Our target is a 2Fe-2S iron-sulfur cluster-binding protein from Actinomycetes. The site we are looking at combines cysteine-containing loops, a hydrophobic patch centred on strands, and an acidic stretch running into a helix.

Here is the target sequence: MTDHRVRVSMDGEETEHDWPPDTTLLELLRLRGLDAPSSCEEGRCGACVCQVTEGEVKMRRNEVLDATDLADGYILACQSLPVTPNLSVTYD

And here is the starting design, an 88-residue minibinder: GKEEKKERLREIVMSEDFWNYVIEAAEKAGGPNTEKFKRAIKKYLAKRGIELEDFDEDMINFLEEQAEKMMSKPQHKVLLRKIIKILQ

Backbone model:
């Protein structure tokens, strides 16, 4: 049982997952068989960017997103861990 | 003229070829905040008749408008912001 759930919108379809606190969003989606975009997985390239529309994450490394990007809800899926009990993210 | 370059720029940013190039360039450069990424973007645009000198305030505003209206993918929106910083 986890304390976090995330609703993910990708390619116009919505899925919902239990999100363990030490699993990145990218790793979670891969475990669930979703083909989320990625490249460097080191917080440097921006290929894994998605947008939080509900809730809050924390990121390990971030060499891509500036303060404006963060204020608009952009996150790096490869570096993101859940903070709030309920989250919604979109790749659309 | 300026309107021709705006249309050419619109065609570029709407293309999958451009965005595949941008993502690959960012990975190879070690990030979109690097000089290697800037040079890769400059090279791509120059081959298509767009020079850095073409980006005055009006052209930047045009590009930002296109990003808001036409691009839906979060990765493209963020990467375009990085490209615009290079152009300014």
């Amino acid at each position: 049982m986890t304390d976090h759930r995330v609703r993910v919108s990708m390619d116009g379809e919505e899925t919902e997952h239990d999100w363990p606190p030490d699993t990145t969003l990218l790793e979670l989606l891969r475990l669930r068989g979703l083909d989320a975009p990625s490249s460097c997985e080191e917080g440097r390239c921006g290929a894994c960017v998605c947008q939080v529309t509900e809730g809050e994450v924390k990121m390990r490394r971030n060499e891509v997103l500036d303060a404006t990007d963060l204020a608009d809800g952009y996150i790096l899926a490869c570096q993101s861990l859940p903070v709030t009990p309920n989250l919604s993210v979109t790749y659309d | 003229g300026k309107e021709e370059k705006k249309e050419r720029l619109r065609e570029i940013v709407m293309s999958e070829d451009f965005w595949n190039y941008v993502i690959e360039a960012a990975e190879k450069a070690g990030g979109p905040n690097t000089e290697k990424f800037k040079r890769a973007i400059k090279k791509y645009l120059a081959k298509r008749g767009i020079e850095l000198e073409d980006f005055d305030e009006d052209m930047i505003n045009f590009l930002e408008e296109q990003a808001e209206k036409m691009m839906s993918k979060p990765q493209h929106k963020v990467l375009l912001r990085k490209i615009i910083k290079i152009l300014q």

Every structure and every effect on binding that I describe is predicted by computation, not measured.

At the start, the binder's second helix and the loop after it lie against target S39, R44, C45, E63 and V64. Its fifth helix sets P74 and V78 on the patch around target V49 and Y74, and points R81, K82 and K85 at the target's aspartates. Replacements are always in the binder, and each round is compared with the parent, the best design so far.

We begin with E27M/S72E/Q75E, which is expected to be a weaker binder. In the second helix, methionine gives up E27's hydrogen bond to target S39, resting on target C40 and bonding through its backbone to target R44. In the fifth, E75 lies against target A47 and V49 but loses glutamine's hydrogen bond to the A47 backbone. Loop position 72 stays peripheral. The lost bonds may matter, but we cannot single out one replacement, and the parent stays.

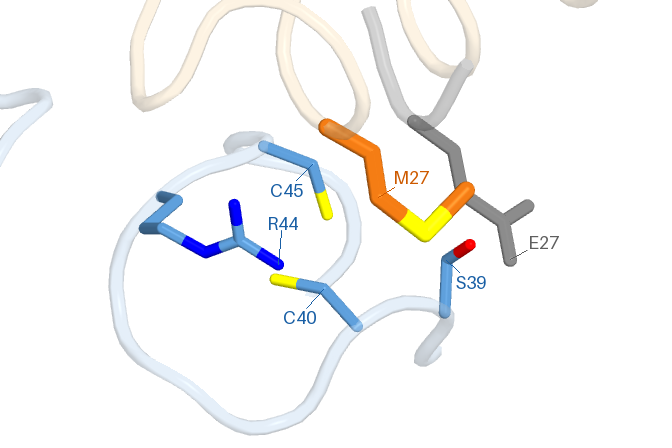
E27M beside target S39, C40, R44 and C45, with the old side chain gray, the new one orange and target residues blue. The close-ups each come from a single predicted structure, whose polar contacts are dashed; the text counts only contacts that most of the models share.

Round two, K82E, is predicted to destabilize the complex severely. This fifth-helix lysine forms salt bridges with target D66 and D69, leans on target V64 and hydrogen-bonds to its backbone. With glutamate, the binder cannot be placed reliably. A likely reason is that an acid now faces acids, with no donor for that backbone.

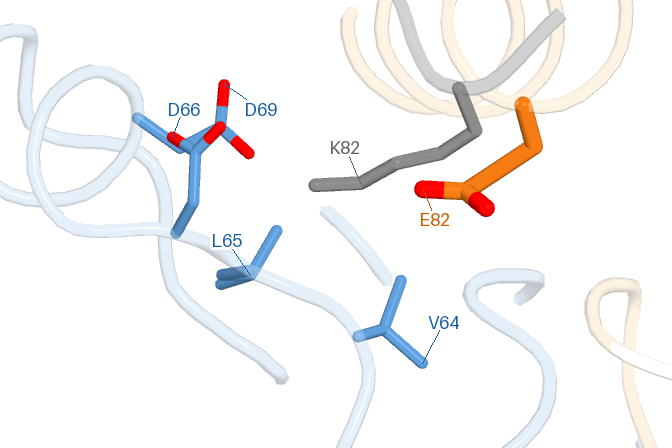
K82E with target V64, L65, D66 and D69.

With V78G/R81A, on the same helix, the modelled interface deteriorates sharply. In the parent, V78 nestles among target V49, L65 and Y74, while R81 pairs with target D69 and D72. The variant has no dependable binding position. Stripping away both hydrophobic packing and charge pairing could explain that, though their shares are unknown.

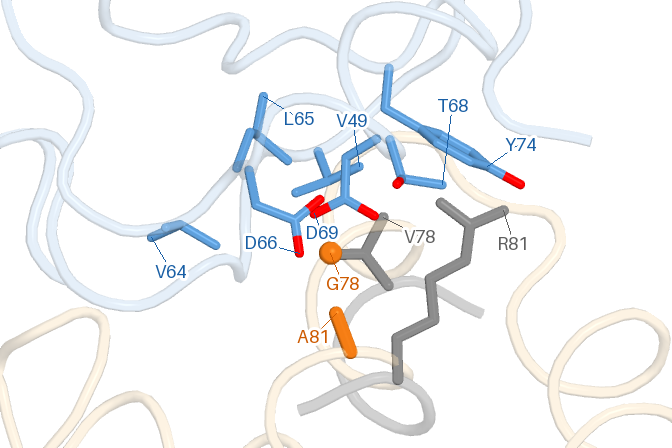
V78G/R81A laid onto the parent's pose, near target V49, L65, D69 and Y74.

Next comes Q75S, and the modelled interface improves. Glutamine hydrogen-bonds to the backbone of target A47, whereas serine simply sits against that residue. Since a bond is given up, my inference is that a short side chain fits more comfortably beside this target loop. Q75S joins the parent.

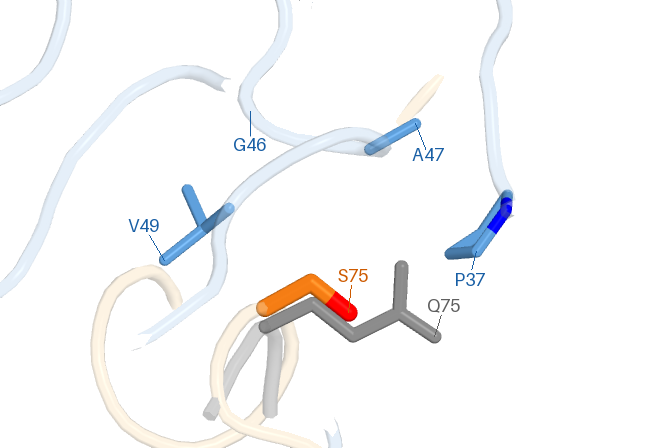
Q75S with target P37, G46, A47 and V49.

Round five, E27A/L79D, is expected to give a far weaker binder. Alanine cannot make E27's side-chain hydrogen bond to target S39, and aspartate puts a charge where the fifth helix's L79 grazes target C45. Either could be costly, but there is no trustworthy arrangement of the new complex to inspect.

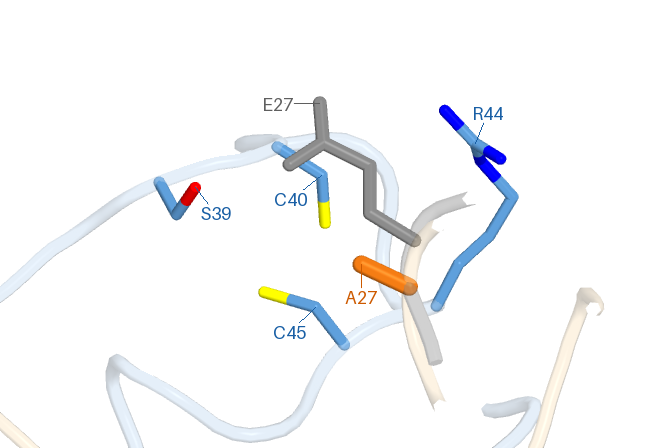
E27A laid onto the parent's pose, with target S39, C40, R44 and C45.

K77R, in the fifth helix, leaves predicted binding about the same. Lysine only brushes target Y74, while arginine hydrogen-bonds to it and to the backbone of target D92. Extra bonds need not bring a gain, perhaps because water serves these groups equally well. The parent keeps its lysine.

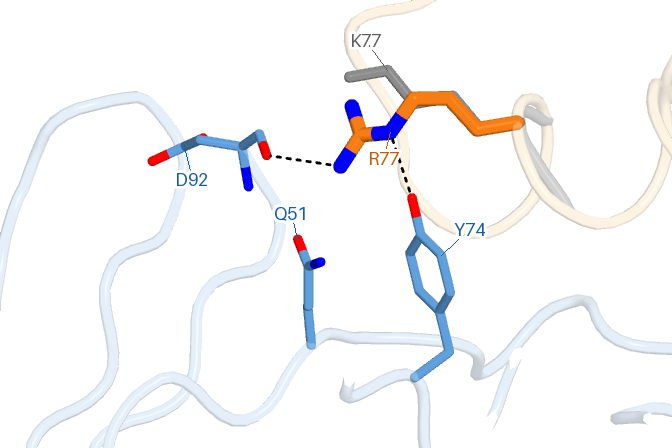
K77R with target Q51, Y74 and D92.

In round seven we have Q66L, and the modelled interface is essentially unchanged. Neither glutamine nor leucine at this fourth-helix position makes lasting contact with the target, which fits that indifference. The replacement is not kept.

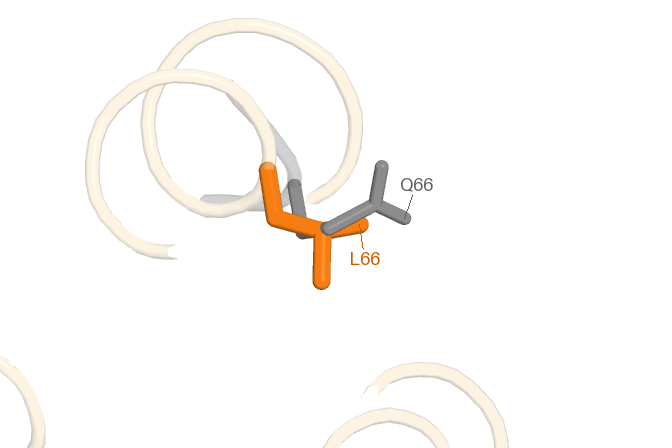
Q66L, with no target residue near enough to draw.

E24K/I50L is predicted to stabilize the complex. In the second helix, E24 has no steady partner, and lysine just reaches target S39. Loop position 50 stays out of contact with either side chain. Swapping a negative charge for a positive one may suit an acidic target, but the contacts do not explain the gain or tell us whose it is. Both replacements carry forward.

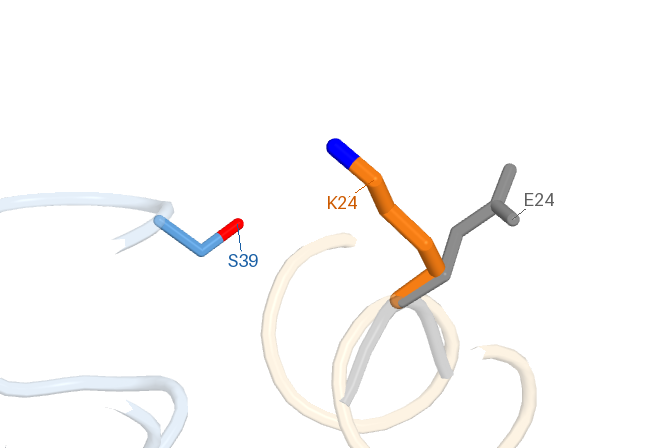
E24K near target S39.

Round nine combines R39N/K47E/K77R, and is expected to bind about as well as the parent. Binder positions 39 and 47, in the third helix, engage the target neither before nor after. R77 again bonds to target Y74 and the backbone of target D92, with no evident benefit. None of these is retained.

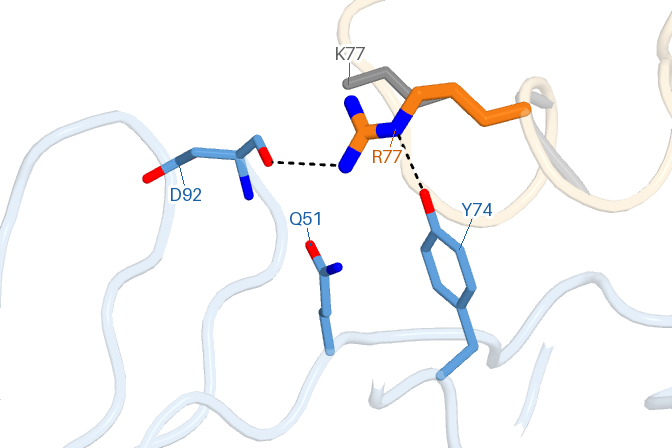
K77R, from R39N/K47E/K77R, with target Q51, Y74 and D92.

Now take A26V/S72Y/K77Y, for which the modelled interface deteriorates greatly. In the second helix, A26 fits against target C45, and the larger valine loses that contact. Binder I23 also leaves C45, and binder R81 loses its salt bridge to target D72. Of the new tyrosines, Y77 rests on target Y74 and Y72 finds no steady partner. Valine may be too bulky for a close fit, though it is never tested alone.

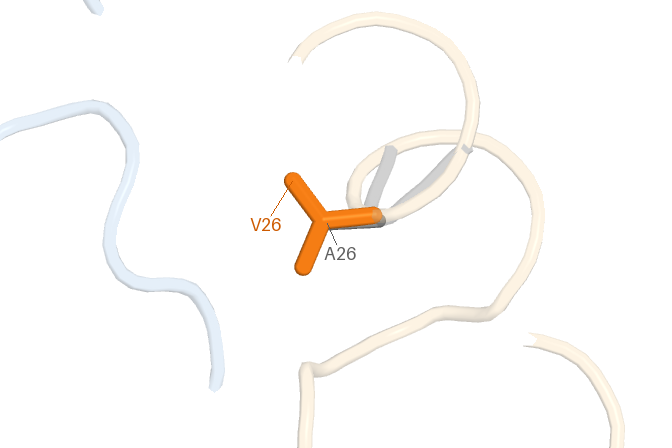
A26V with the parent laid onto the new pose, and no target residue close enough to show.

Round eleven is K77R alone on the current parent, and the predicted stability of the complex holds level. Once more, a glancing contact with target Y74 becomes hydrogen bonds to that tyrosine and the target D92 backbone. The bonds are reproducible, yet they earn arginine no place in the parent.

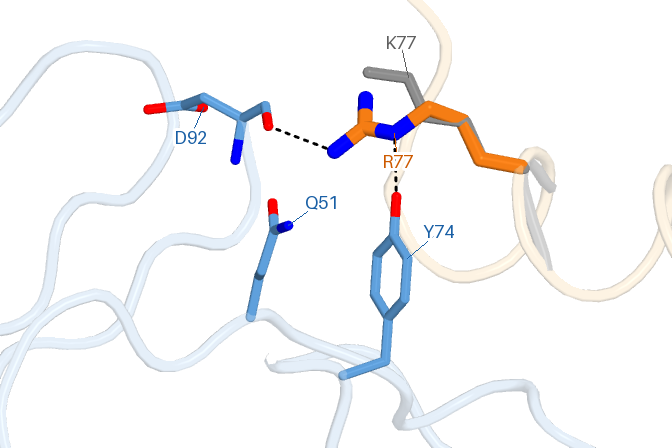
K77R beside target Q51, Y74 and D92.

G31E is expected to be a much weaker binder. This glycine, in the loop after the second helix, lightly touches target R44 and E63. Glutamate retains only the touch on E63, and binder N33 loses its hydrogen bond to that residue's backbone. The loop may need glycine's conformational freedom, or the two glutamates may repel each other.

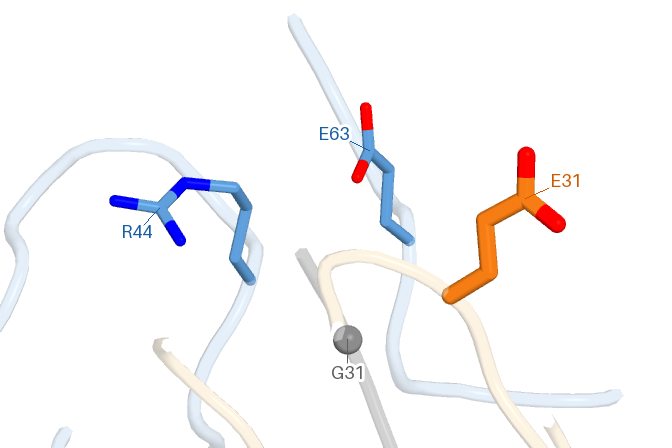
G31E with target R44 and E63.

Round thirteen, K73L/L79I, is predicted to destabilize the complex. Before and after, binder loop position 73 skims target Y91 and position 79 skims target C45, so the contacts offer no explanation. Losing a positive charge or putting a beta-branched residue in a helix might contribute. We keep the parent.

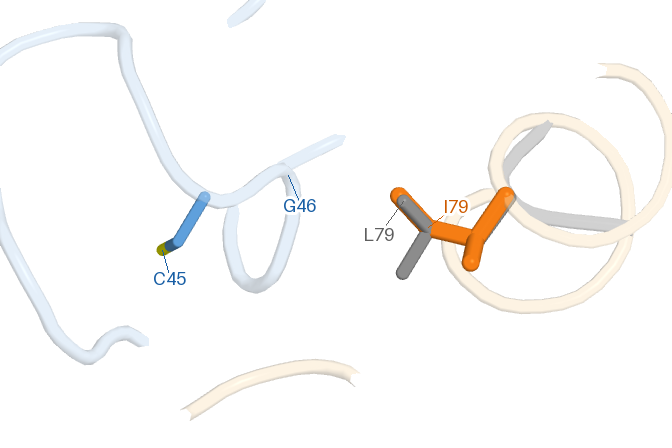
L79I with target C45 and G46.

With W19H/P32V/M71K, the modelled interface improves. In the binder's loop, P32 rests on target V64. Valine keeps that contact, adds target C45 and forms a backbone-to-backbone hydrogen bond with target R44, plausibly because it has the amide hydrogen that proline lacks. Position 19 in the second helix and loop position 71 make no steady contact either way.

The surroundings shift too. The backbone of binder G30 bonds to target R44, binder S75 trades its packing on target A47 for a hydrogen bond to the target G46 backbone, and binder L79 settles against G46. Binder I23 leaves target C45, and binder K82 loses its salt bridge to target D66. All three replacements enter the parent.

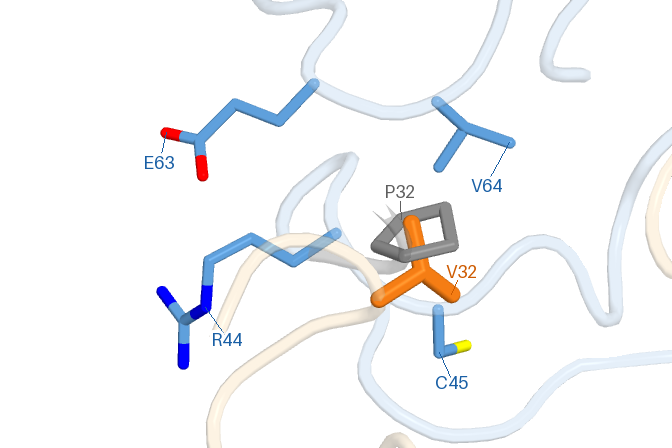
P32V with target R44, C45, E63 and V64.

Round fifteen is the reversal V32P, which is expected to weaken binding. Proline holds on to target V64 but loses target C45 and the backbone bond to target R44. Binder G30 loses its bond to R44 as well. Contacts regained by binder I23, E27 and S75 evidently do not compensate. This single replacement shows that valine itself contributes, and it stays.

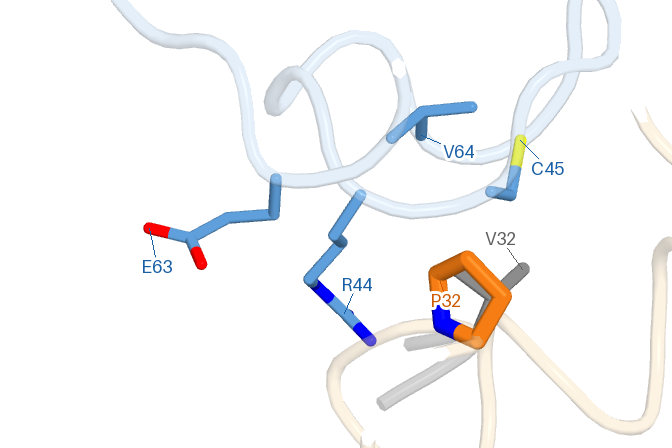
V32P with target R44, C45, E63 and V64.

Under the reversal S75Q, the modelled interface deteriorates. Serine's hydrogen bond to the target G46 backbone gives way to glutamine lying on target A47 and bonding to its backbone. Binder P74 gains contact with target Q51 and D92, but binder L79 comes off G46. This again suggests that a short side chain lets the helix seat better, so serine remains.

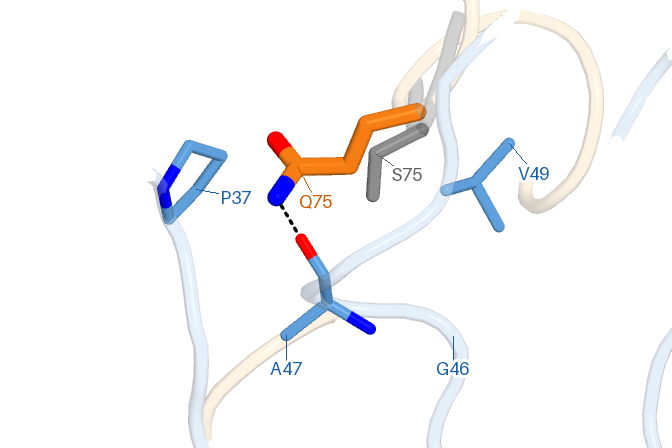
S75Q with target P37, G46, A47 and V49.

L79M/K82Q/K85R, all in the fifth helix, is predicted to destabilize the complex greatly. Methionine loses leucine's contact with target G46. Glutamine hardly reaches target V64, where lysine both packs and bonds to the backbone. Arginine preserves the salt bridge to target D66 and adds packing there. Meanwhile binder S75 loses its bond to G46, and binder V78 parts from target D69. Positions 79 and 82 are the likelier causes, but this round cannot separate the three.

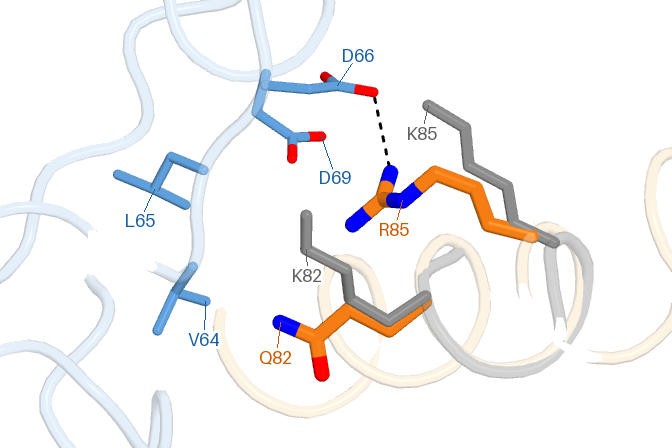
K85R and K82Q with target V64, L65, D66 and D69.

Round eighteen, K85H, makes no appreciable difference to predicted binding. Lysine's salt bridge to target D66 disappears, and histidine finds no lasting contact in its place. That bridge, near the binder's end, seems dispensable. The parent is unchanged.

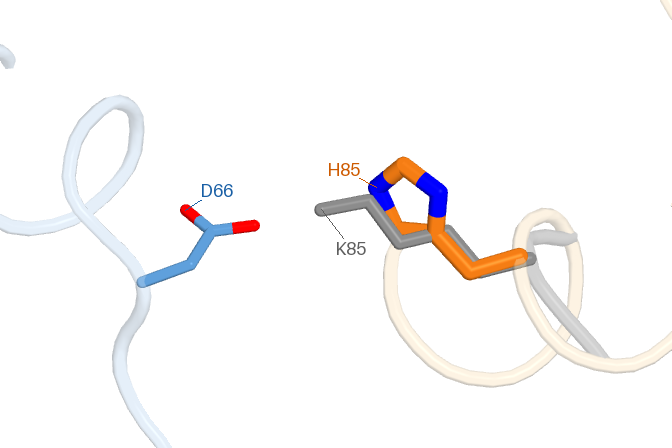
K85H with target D66.

The best design is therefore the one from round fourteen, carrying W19H/E24K/P32V/I50L/M71K/Q75S. It is expected to be a far stronger binder than the start, and its interface is modelled with confidence.

Here is its sequence: GKEEKKERLREIVMSEDFHNYVIKAAEKAGGVNTEKFKRAIKKYLAKRGLELEDFDEDMINFLEEQAEKMKSKPSHKVLLRKIIKILQ

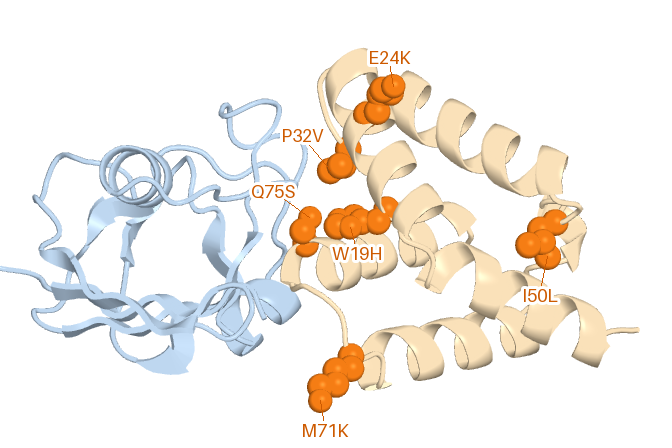
The final complex, with the target pale blue, the binder pale orange and side chains that differ from the start as orange spheres.

So what does this target want? Along its loops, the predictions favor a close approach with backbone hydrogen bonds. That means glycine at binder position 31, valine at 32 against target R44, C45 and V64, and a small serine at 75 beside target G46, each supported by a single replacement. They also appear to favor a small A26 on target C45, a hydrogen-bonding E27 at target S39 and leucine at 79, though that evidence comes from combined replacements.

On the hydrophobic patch, the favored design keeps nonpolar P74 and V78. Beside the target's aspartates it keeps positive side chains, with R81 pairing with target D69 and D72, and K82 reaching the target V64 backbone. The salt bridge from binder position 85 and extra hydrogen bonds from 77 seem to matter little.

The predictions argue against glutamate at binder positions 31 and 82, proline at 32 and glutamine at 75. They also disfavor trimming 78 and 81 together and, less certainly, adding bulk at 26 or a negative charge at 79.